Side-chain swaps in a minibinder against ribosome-recycling factor

The starting design is a helical minibinder of 90 residues that lays its first two helices against the target, ribosome-recycling factor from a Parcubacteria group bacterium. All the structures and binding effects described here come from computation, and none has been measured.

Target: MLTIENFLPEFKKIQEHLKEELSHLRTGRANSAILDSVLVESYGTKMNLKGVASIAVPDPKTITIEPWDKTMLKEIEKAILVSNIGLNPVNDGKMVRLVMPPMTEEFRKELLKVVNQKLEASRISLRQLRDKIRDEISEQEKSKLLSEDQRFALQEKLEKTMKEQNDFLKQLADEKEKEVMTI

Starting design: MSKKEEKKLIKQLKFVLKLFEKAMKFYEKRGHDNENVFEGIEELYDLLKKLFKALKDSDDKEYKKLAKRFRKLEKRYKKIKKKYKKRKKQ

Predicted complex (target, then binder):
């Protein structure tokens, strides 16, 4: 039987995607997640940075990258530079160090703009899911699998669910905005 | 698979195996309970399994030497993994 609850996993995927995207935003604090996308190439094989080095955050502005093998230092430095994360690696012959730039008002404004852009992208995904569900409700009524009363109840539940989901996405963005404003 | 391709894979295998051993030594000495280090070890293990699968029919002497070394290191990895999973459950 068609229920709105059958789509909760798809709603959850949208929520988790926004959470993931917001967690990767650079806020001026050092976080190893910034490096999750960095791939180091050696001997024709690509490895995630964590596969070639220990990544640590010894203080709020610093990321250290200590390779398992010092011969990887140049490849790690290169991988960071080509990844376009906007941080200048410092190689001291033992490890690579990244220092987070200070938060300027210009950078803060850019981060808040990106947060809002990601929220709107998630709302677009949410509307696409709503449209999918509305089409399924309509199709099942036309096929006599739902009564008119059942269609109305499902549409009302969908509207309520959409409001709840939009509020949740907004809350995620608001929490990130608060984080950016307190740095 | 060409002989050139096989030699390239054996070089990759040798290098990744070296990283695997060094990462596990780091974890045992300085990094136990560190999720990032353990995740890196797991990625190296998965890559090693893929490389050994690609070379499983090789009669190359260096490959056989590396295969023996991997079997020893795999026992060490499994001990680390067991301890890691026990701590995560608690």
């Amino acid at each position: 039987m068609l229920t709105i609850e059958n789509f909760l996993p798809e709603f959850k995927k949208i929520q988790e995607h926004l959470k993931e995207e917001l967690s990767h935003l650079r806020t001026g604090r050092a976080n190893s997640a910034i490096l999750d996308s960095v791939l180091v190439e050696s001997y024709g094989t690509k490895m995630n940075l964590k596969g070639v080095a220990s990544i640590a955050v010894p203080d709020p502005k610093t990321i250290t990258i200590e390779p398992w093998d010092k011969t990887m230092l140049k490849e790690i430095e290169k991988a960071i530079l080509v990844s376009n994360i906007g941080l200048n690696p410092v190689n001291d012959g033992k490890m690579v160090r990244l220092v987070m730039p200070p938060m300027t008002e210009e950078f803060r404004k850019e981060l808040l703009k990106v947060v809002n852009q990601k929220l709107e992208a998630s709302r677009i995904s949410l509307r696409q899911l709503r449209d999918k569900i509305r089409d399924e409700i309509s199709e099942q009524e036309k096929s006599k699998l739902l009564s008119e009363d059942q269609r109305f109840a499902l549409q009302e539940k969908l509207e309520k669910t959409m409001k709840e989901q939009n509020d949740f996405l907004k809350q995620l963005a608001d929490e990130k905005e608060k984080e950016v404003m307190t740095i | 698979m060409s002989k050139k391709e096989e030699k390239k894979l054996i070089k990759q295998l040798k290098f990744v195996l070296k990283l695997f051993e060094k990462a596990m030594k780091f974890y045992e000495k300085r990094g136990h309970d560190n999720e990032n280090v353990f995740e890196g070890i797991e990625e190296l293990y998965d890559l090693l399994k893929k490389l050994f699968k690609a070379l499983k029919d090789s009669d190359d002497k260096e490959y056989k030497k590396l295969a023996k070394r991997f079997r020893k290191l795999e026992k060490r990895y499994k001990k680390i993994k067991k301890k890691y999973k026990k701590r995560k459950k608690q």

The site is made mostly of strands and loops. Binder helix 1 runs from target Y43 past M47 and M72 to W68 and D69, while helix 2 lies over target N48, K50 and G51. Each mutant is compared with the working design, meaning the best one so far.

1. K29→E/E43→L. Binder K29 has no lasting target contact, while E43 hydrogen-bonds to target N48 and rests against N48 and K50. The pair comes out ahead in the prediction and becomes the working design. L43 gives up the hydrogen bond but still leans on target K50, and E29 stays free. Leucine may suit the hydrocarbon stretch of that lysine, though neither swap is tested alone.

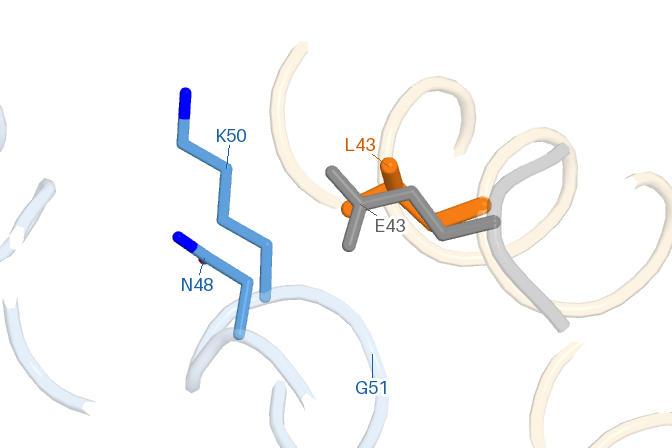
E43→L beside target N48, K50 and G51, with the old side chain gray, the new one orange and target residues blue. In every panel, a dashed line is a polar contact in that particular model; only those that persist from model to model count as bonds in the text.

2. A23→Y. The methyl group of binder A23 sits against target W68. This swap is predicted to be severely damaging, and no reliable bound arrangement emerges. The likely reason is space: where alanine already reaches the tryptophan, a tyrosine ring has nowhere to go.

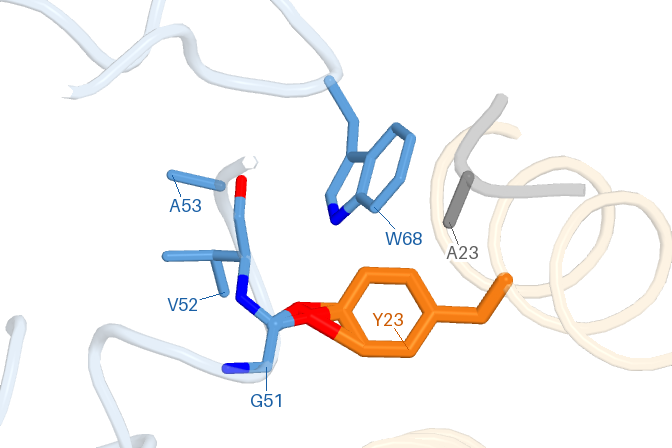
A23→Y with target G51, V52, A53 and W68.

3. N36→S. Binder N36 hydrogen-bonds to the backbone of target I55. Serine is predicted to improve binding and is carried forward. It keeps that bond and also nestles against I55, so the shorter side chain probably lets helix 2 meet this strand more snugly.

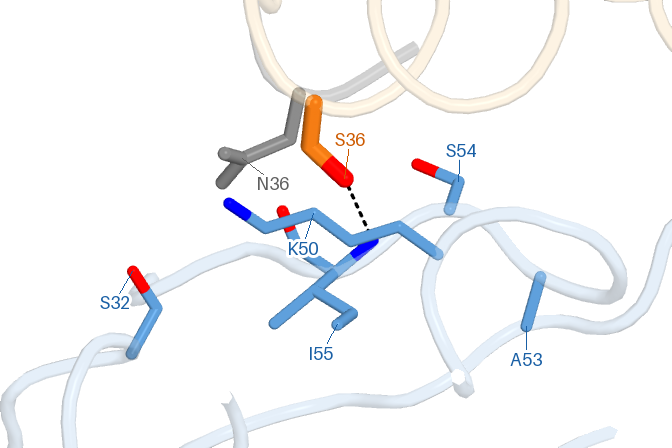
N36→S near target A53, S54 and I55.

4. A67→K. Binder A67, in helix 3, has no regular contact with the target. The prediction is essentially unchanged, so alanine stays. The lysine finds no partner either, which presumably leaves its charge facing solvent.

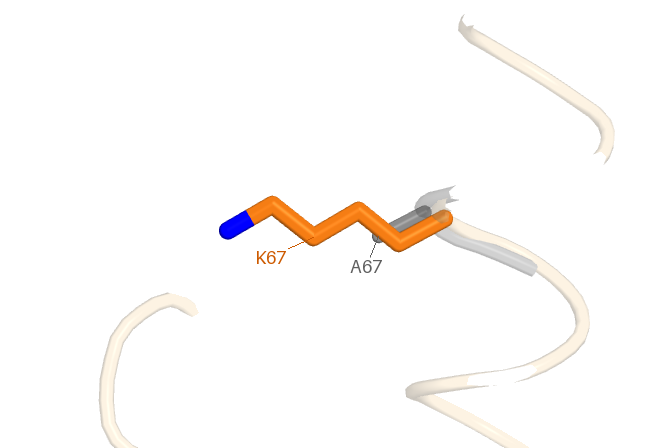
A67→K, with no target residue near enough to draw.

5. F15→Y/S36→L. Binder F15 lies among target S42, Y43, M47 and M72, and S36 holds the I55 backbone. The mutant comes out behind in the prediction and is dropped. Y15 retains only target Y43, and L36 touches I55 without the hydrogen bond. Binder K22 also loses target D69, and F26 loses E66. A hydroxyl may be unwelcome beside the methionines, and leucine has no polar group to offer a backbone, so either swap could be responsible.

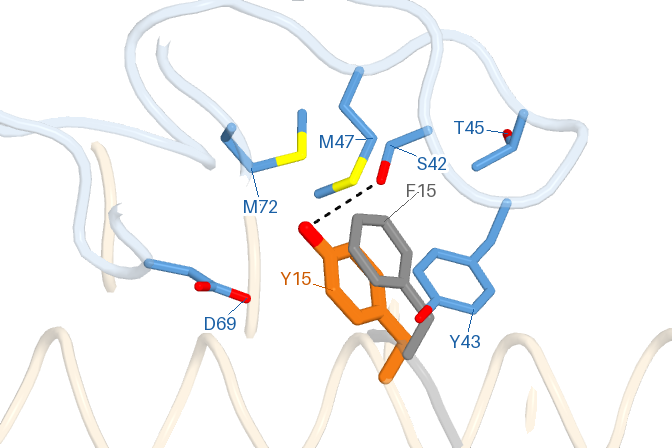
F15→Y among target S42, Y43, M47 and M72.

6. K18→M/K56→R. Binder K18 forms a salt bridge with target D69, while K56 sits in a loop with no persistent contact. Together the swaps are predicted to be advantageous, and both join the working design. M18 rests against target D69, R56 stays free, and binder F15 slips off target M47. The contacts do not readily explain the gain. Binder K22 still pairs with D69, which may make a second lysine dispensable.

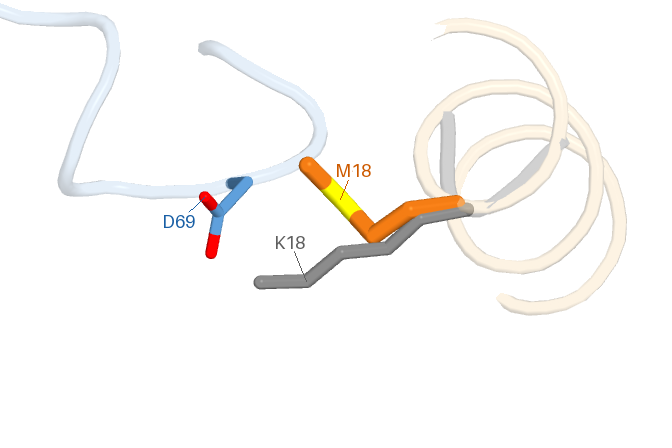
K18→M next to target D69.

7. K11→T. Binder K11 has no stable hold on the target. Threonine is predicted to be tolerated, with no real gain, and is not kept. It does reach target Y43, and binder Q12, F15 and L44 pick up packing on target G44, T45 and M47 respectively. Extra contacts evidently need not make a better design.

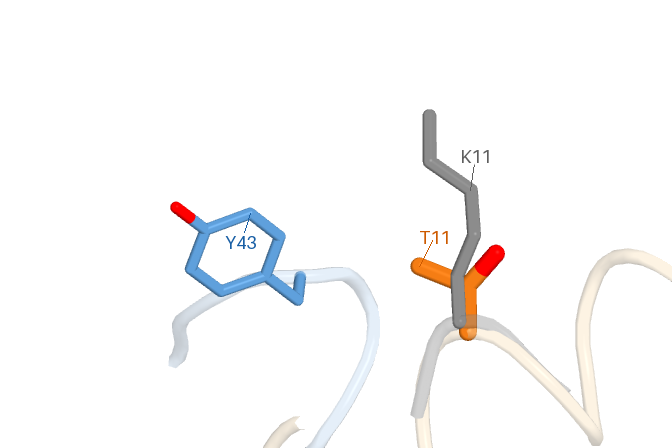
K11→T beside target Y43.

8. D46→E/K89→A. Neither binder residue, in helix 2 and helix 3 respectively, engages the target. The prediction comes out level, and the working design stands. Both replacements also stay clear of the target, which probably explains why a longer acid and a lost positive charge matter so little.

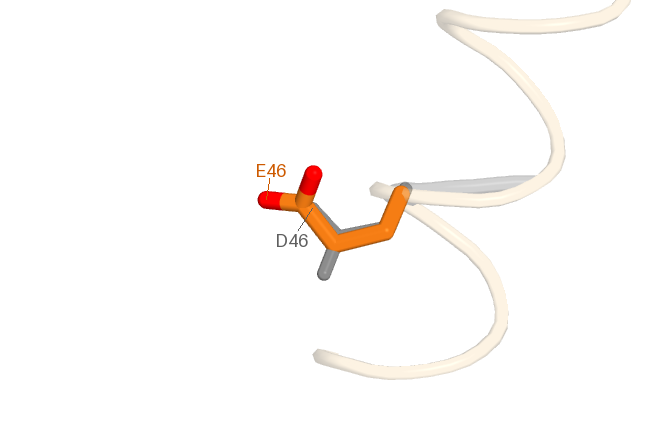
D46→E, with no target residue within drawing range.

9. F26→D/R30→Y. Binder F26 covers target S54, E66 and W68, and R30 forms a salt bridge with E66. This mutant falls far behind in the prediction. D26 touches only target W68, and Y30 makes no lasting contact. Binder K22 loses target D69, and N34 loses its hydrogen bond to S54. Removing a ring and a positive charge while placing an acid near target E66 plausibly costs both packing and electrostatic attraction.

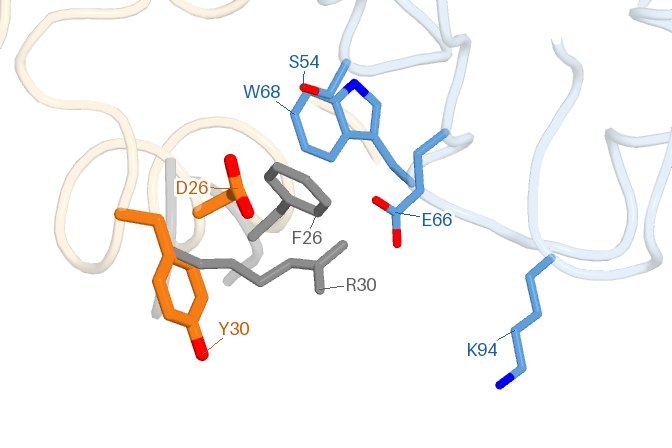
F26→D/R30→Y with target S54, E66 and W68.

10. K22→E/F26→A. Binder K22 lies along target W68 and pairs with D69, while F26 spans S54, E66 and W68. The swaps are predicted to impair binding badly, leaving no dependable model of the complex. Glutamate would likely repel target D69, and alanine would uncover part of W68. Their separate costs are unknown, though both mutants lacking F26 fare very poorly.

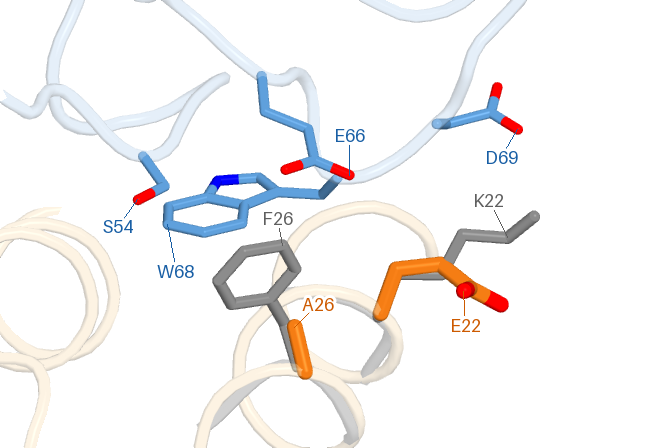
K22→E/F26→A, overlaid on the working design's pose, with target S54, E66, W68 and D69.

11. Q12→E/G40→L. Binder Q12 hydrogen-bonds to the backbone of target Y43 and G44, and G40 just grazes K50, G51 and W68. The predicted damage is large, and the binder cannot be placed with confidence. Glycine probably allows helix 2 a close approach that leucine would block. Glutamate also lacks glutamine's hydrogen-bond donor, so the blame may be shared.

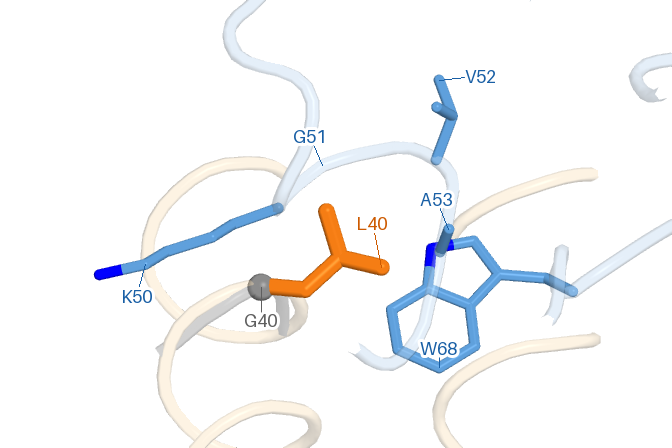
G40→L, superimposed on the working design's pose, with target K50, G51, V52, A53 and W68.

12. Q12→L/L43→A. Binder Q12 bonds to the backbone of the target's Y43–G44 loop, and L43 now rests on target N48 and K50. The combination is predicted to impair binding and is set aside. L12 lies against target Y43 and T45 without hydrogen bonds, and A43 no longer reaches the target. Lost polar anchoring, lost packing or both could account for the decline.

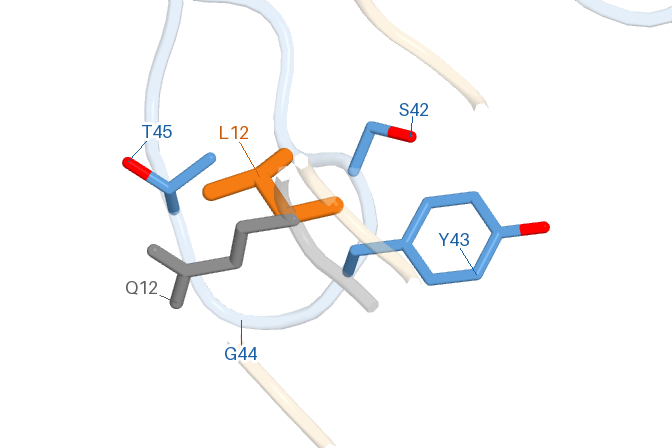
Q12→L beside target S42, Y43, G44 and T45.

13. D59→K. Binder D59 is a loop residue with no regular target partner. Reversing its charge is predicted to be neutral, so aspartate remains. K59 makes no contact either, and is probably too distant to feel much of the target's charge.

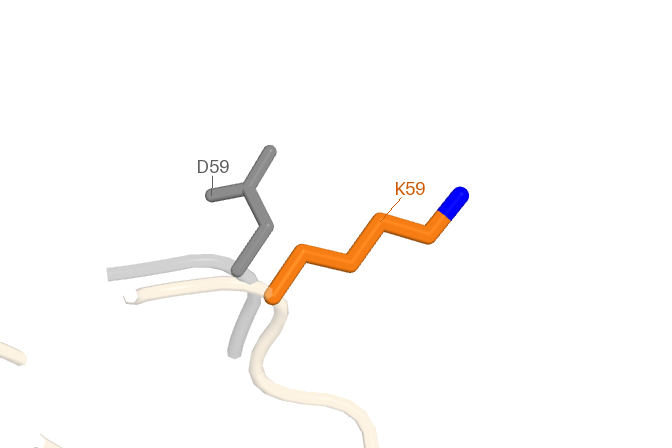
D59→K, with no target residue close enough to show.

14. L19→F/L47→Q. Binder L19 sits against target M47 and W68, and L47 only brushes T45 and M47. In the prediction, this pair ends up a long way behind. Yet F19 touches target M47, V52, W68, D69 and M72, while Q47 hydrogen-bonds to T45 and the K46 backbone. Helix 1 contacts shift: binder Q12 and F15 gain target T45, and F15 trades M72 for M47, while M18 and K22 stop packing on D69. The larger ring may wedge the helix out of position, though burying a polar glutamine could also hurt.

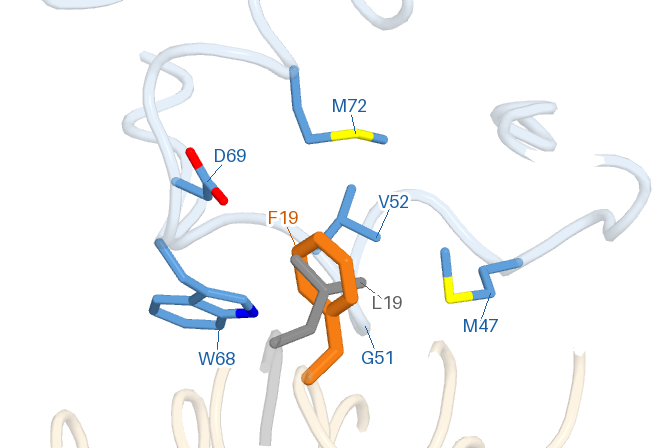
L19→F among target M47, V52, W68, D69 and M72.

15. S36→Q/L44→F. Binder S36 bonds to and packs against target I55, and L44 lies over G51. The mutant is predicted to be highly damaging, with no trustworthy docked structure. Both swaps add bulk where helix 2 runs close to the target backbone, so crowding is a reasonable guess. That fits the earlier preference for serine over asparagine, without isolating either swap.

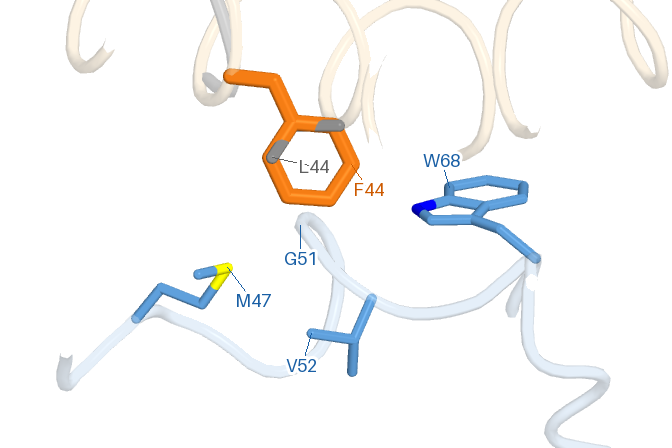
L44→F, placed on the working design's pose, with target M47, G51, V52 and W68.

16. F15→L/E39→A. Binder F15 contacts target S42, Y43 and M72, and E39 forms a salt bridge with K50. Predicted binding is greatly impaired. L15 no longer reaches target M72, and A39 loses K50 altogether. Binder L19 moves from target M47 to V52, M18 leaves D69, and K22 loses its salt bridge there. New packing by binder Q12 and L47 apparently cannot offset a smaller hydrophobic anchor and the missing charge pairs.

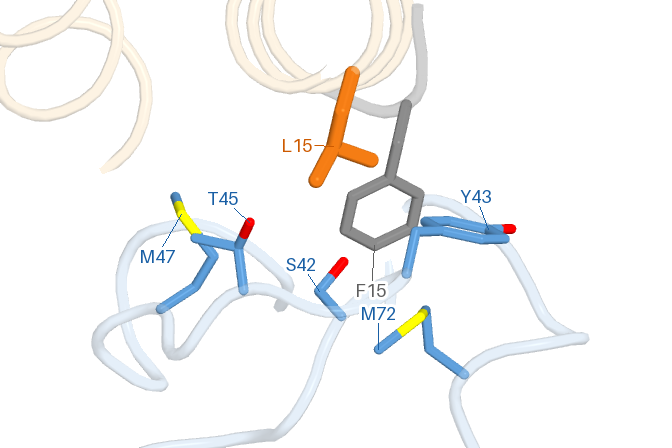
F15→L with target S42, Y43, M47 and M72.

The best design overall is mutant 6, which carries K18→M/K29→E/N36→S/E43→L/K56→R. It comes out far ahead of the start in the prediction, and its interface is modelled with confidence.

Final design: MSKKEEKKLIKQLKFVLMLFEKAMKFYEERGHDNESVFEGIELLYDLLKKLFKALRDSDDKEYKKLAKRFRKLEKRYKKIKKKYKKRKKQ

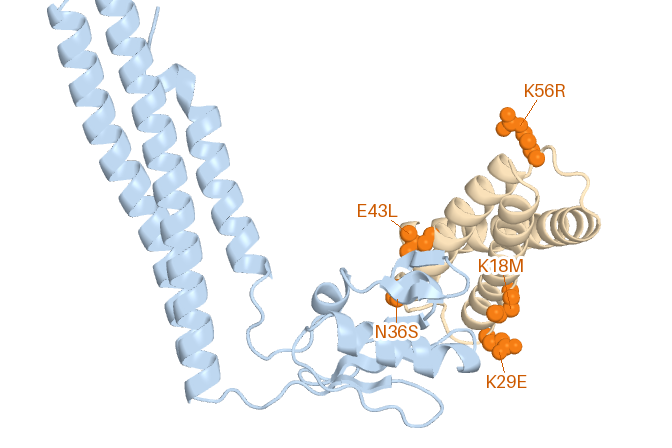
The whole final complex, with the target pale blue, the binder pale orange and side chains that differ from the start as orange spheres.

The predictions favor a closely fitted hydrophobic center around target W68, built from binder L19, A23, F26, V37 and the stem of K22. Binder F15 extends it toward target Y43 and M72, and L43 covers N48 and K50. Around this center they favor matched charges, with binder K22 against target D69, R30 against E66 and E39 against K50, while methionine serves at binder position 18. Exposed target backbone appears to want hydrogen-bonding partners: binder Q12 at Y43 and G44, and N34 and a small S36 at I55.

The predictions argue against extra bulk at binder positions 19, 23, 36, 40 and 44, against replacing either phenylalanine at the interface, and against acids facing target E66 or D69. Only the preferences at binder positions 23 and 36 rest on single swaps, and the others are inferred from pairs and contacts. Swaps made solely away from the interface change little, and added contacts are no guarantee of better predicted binding.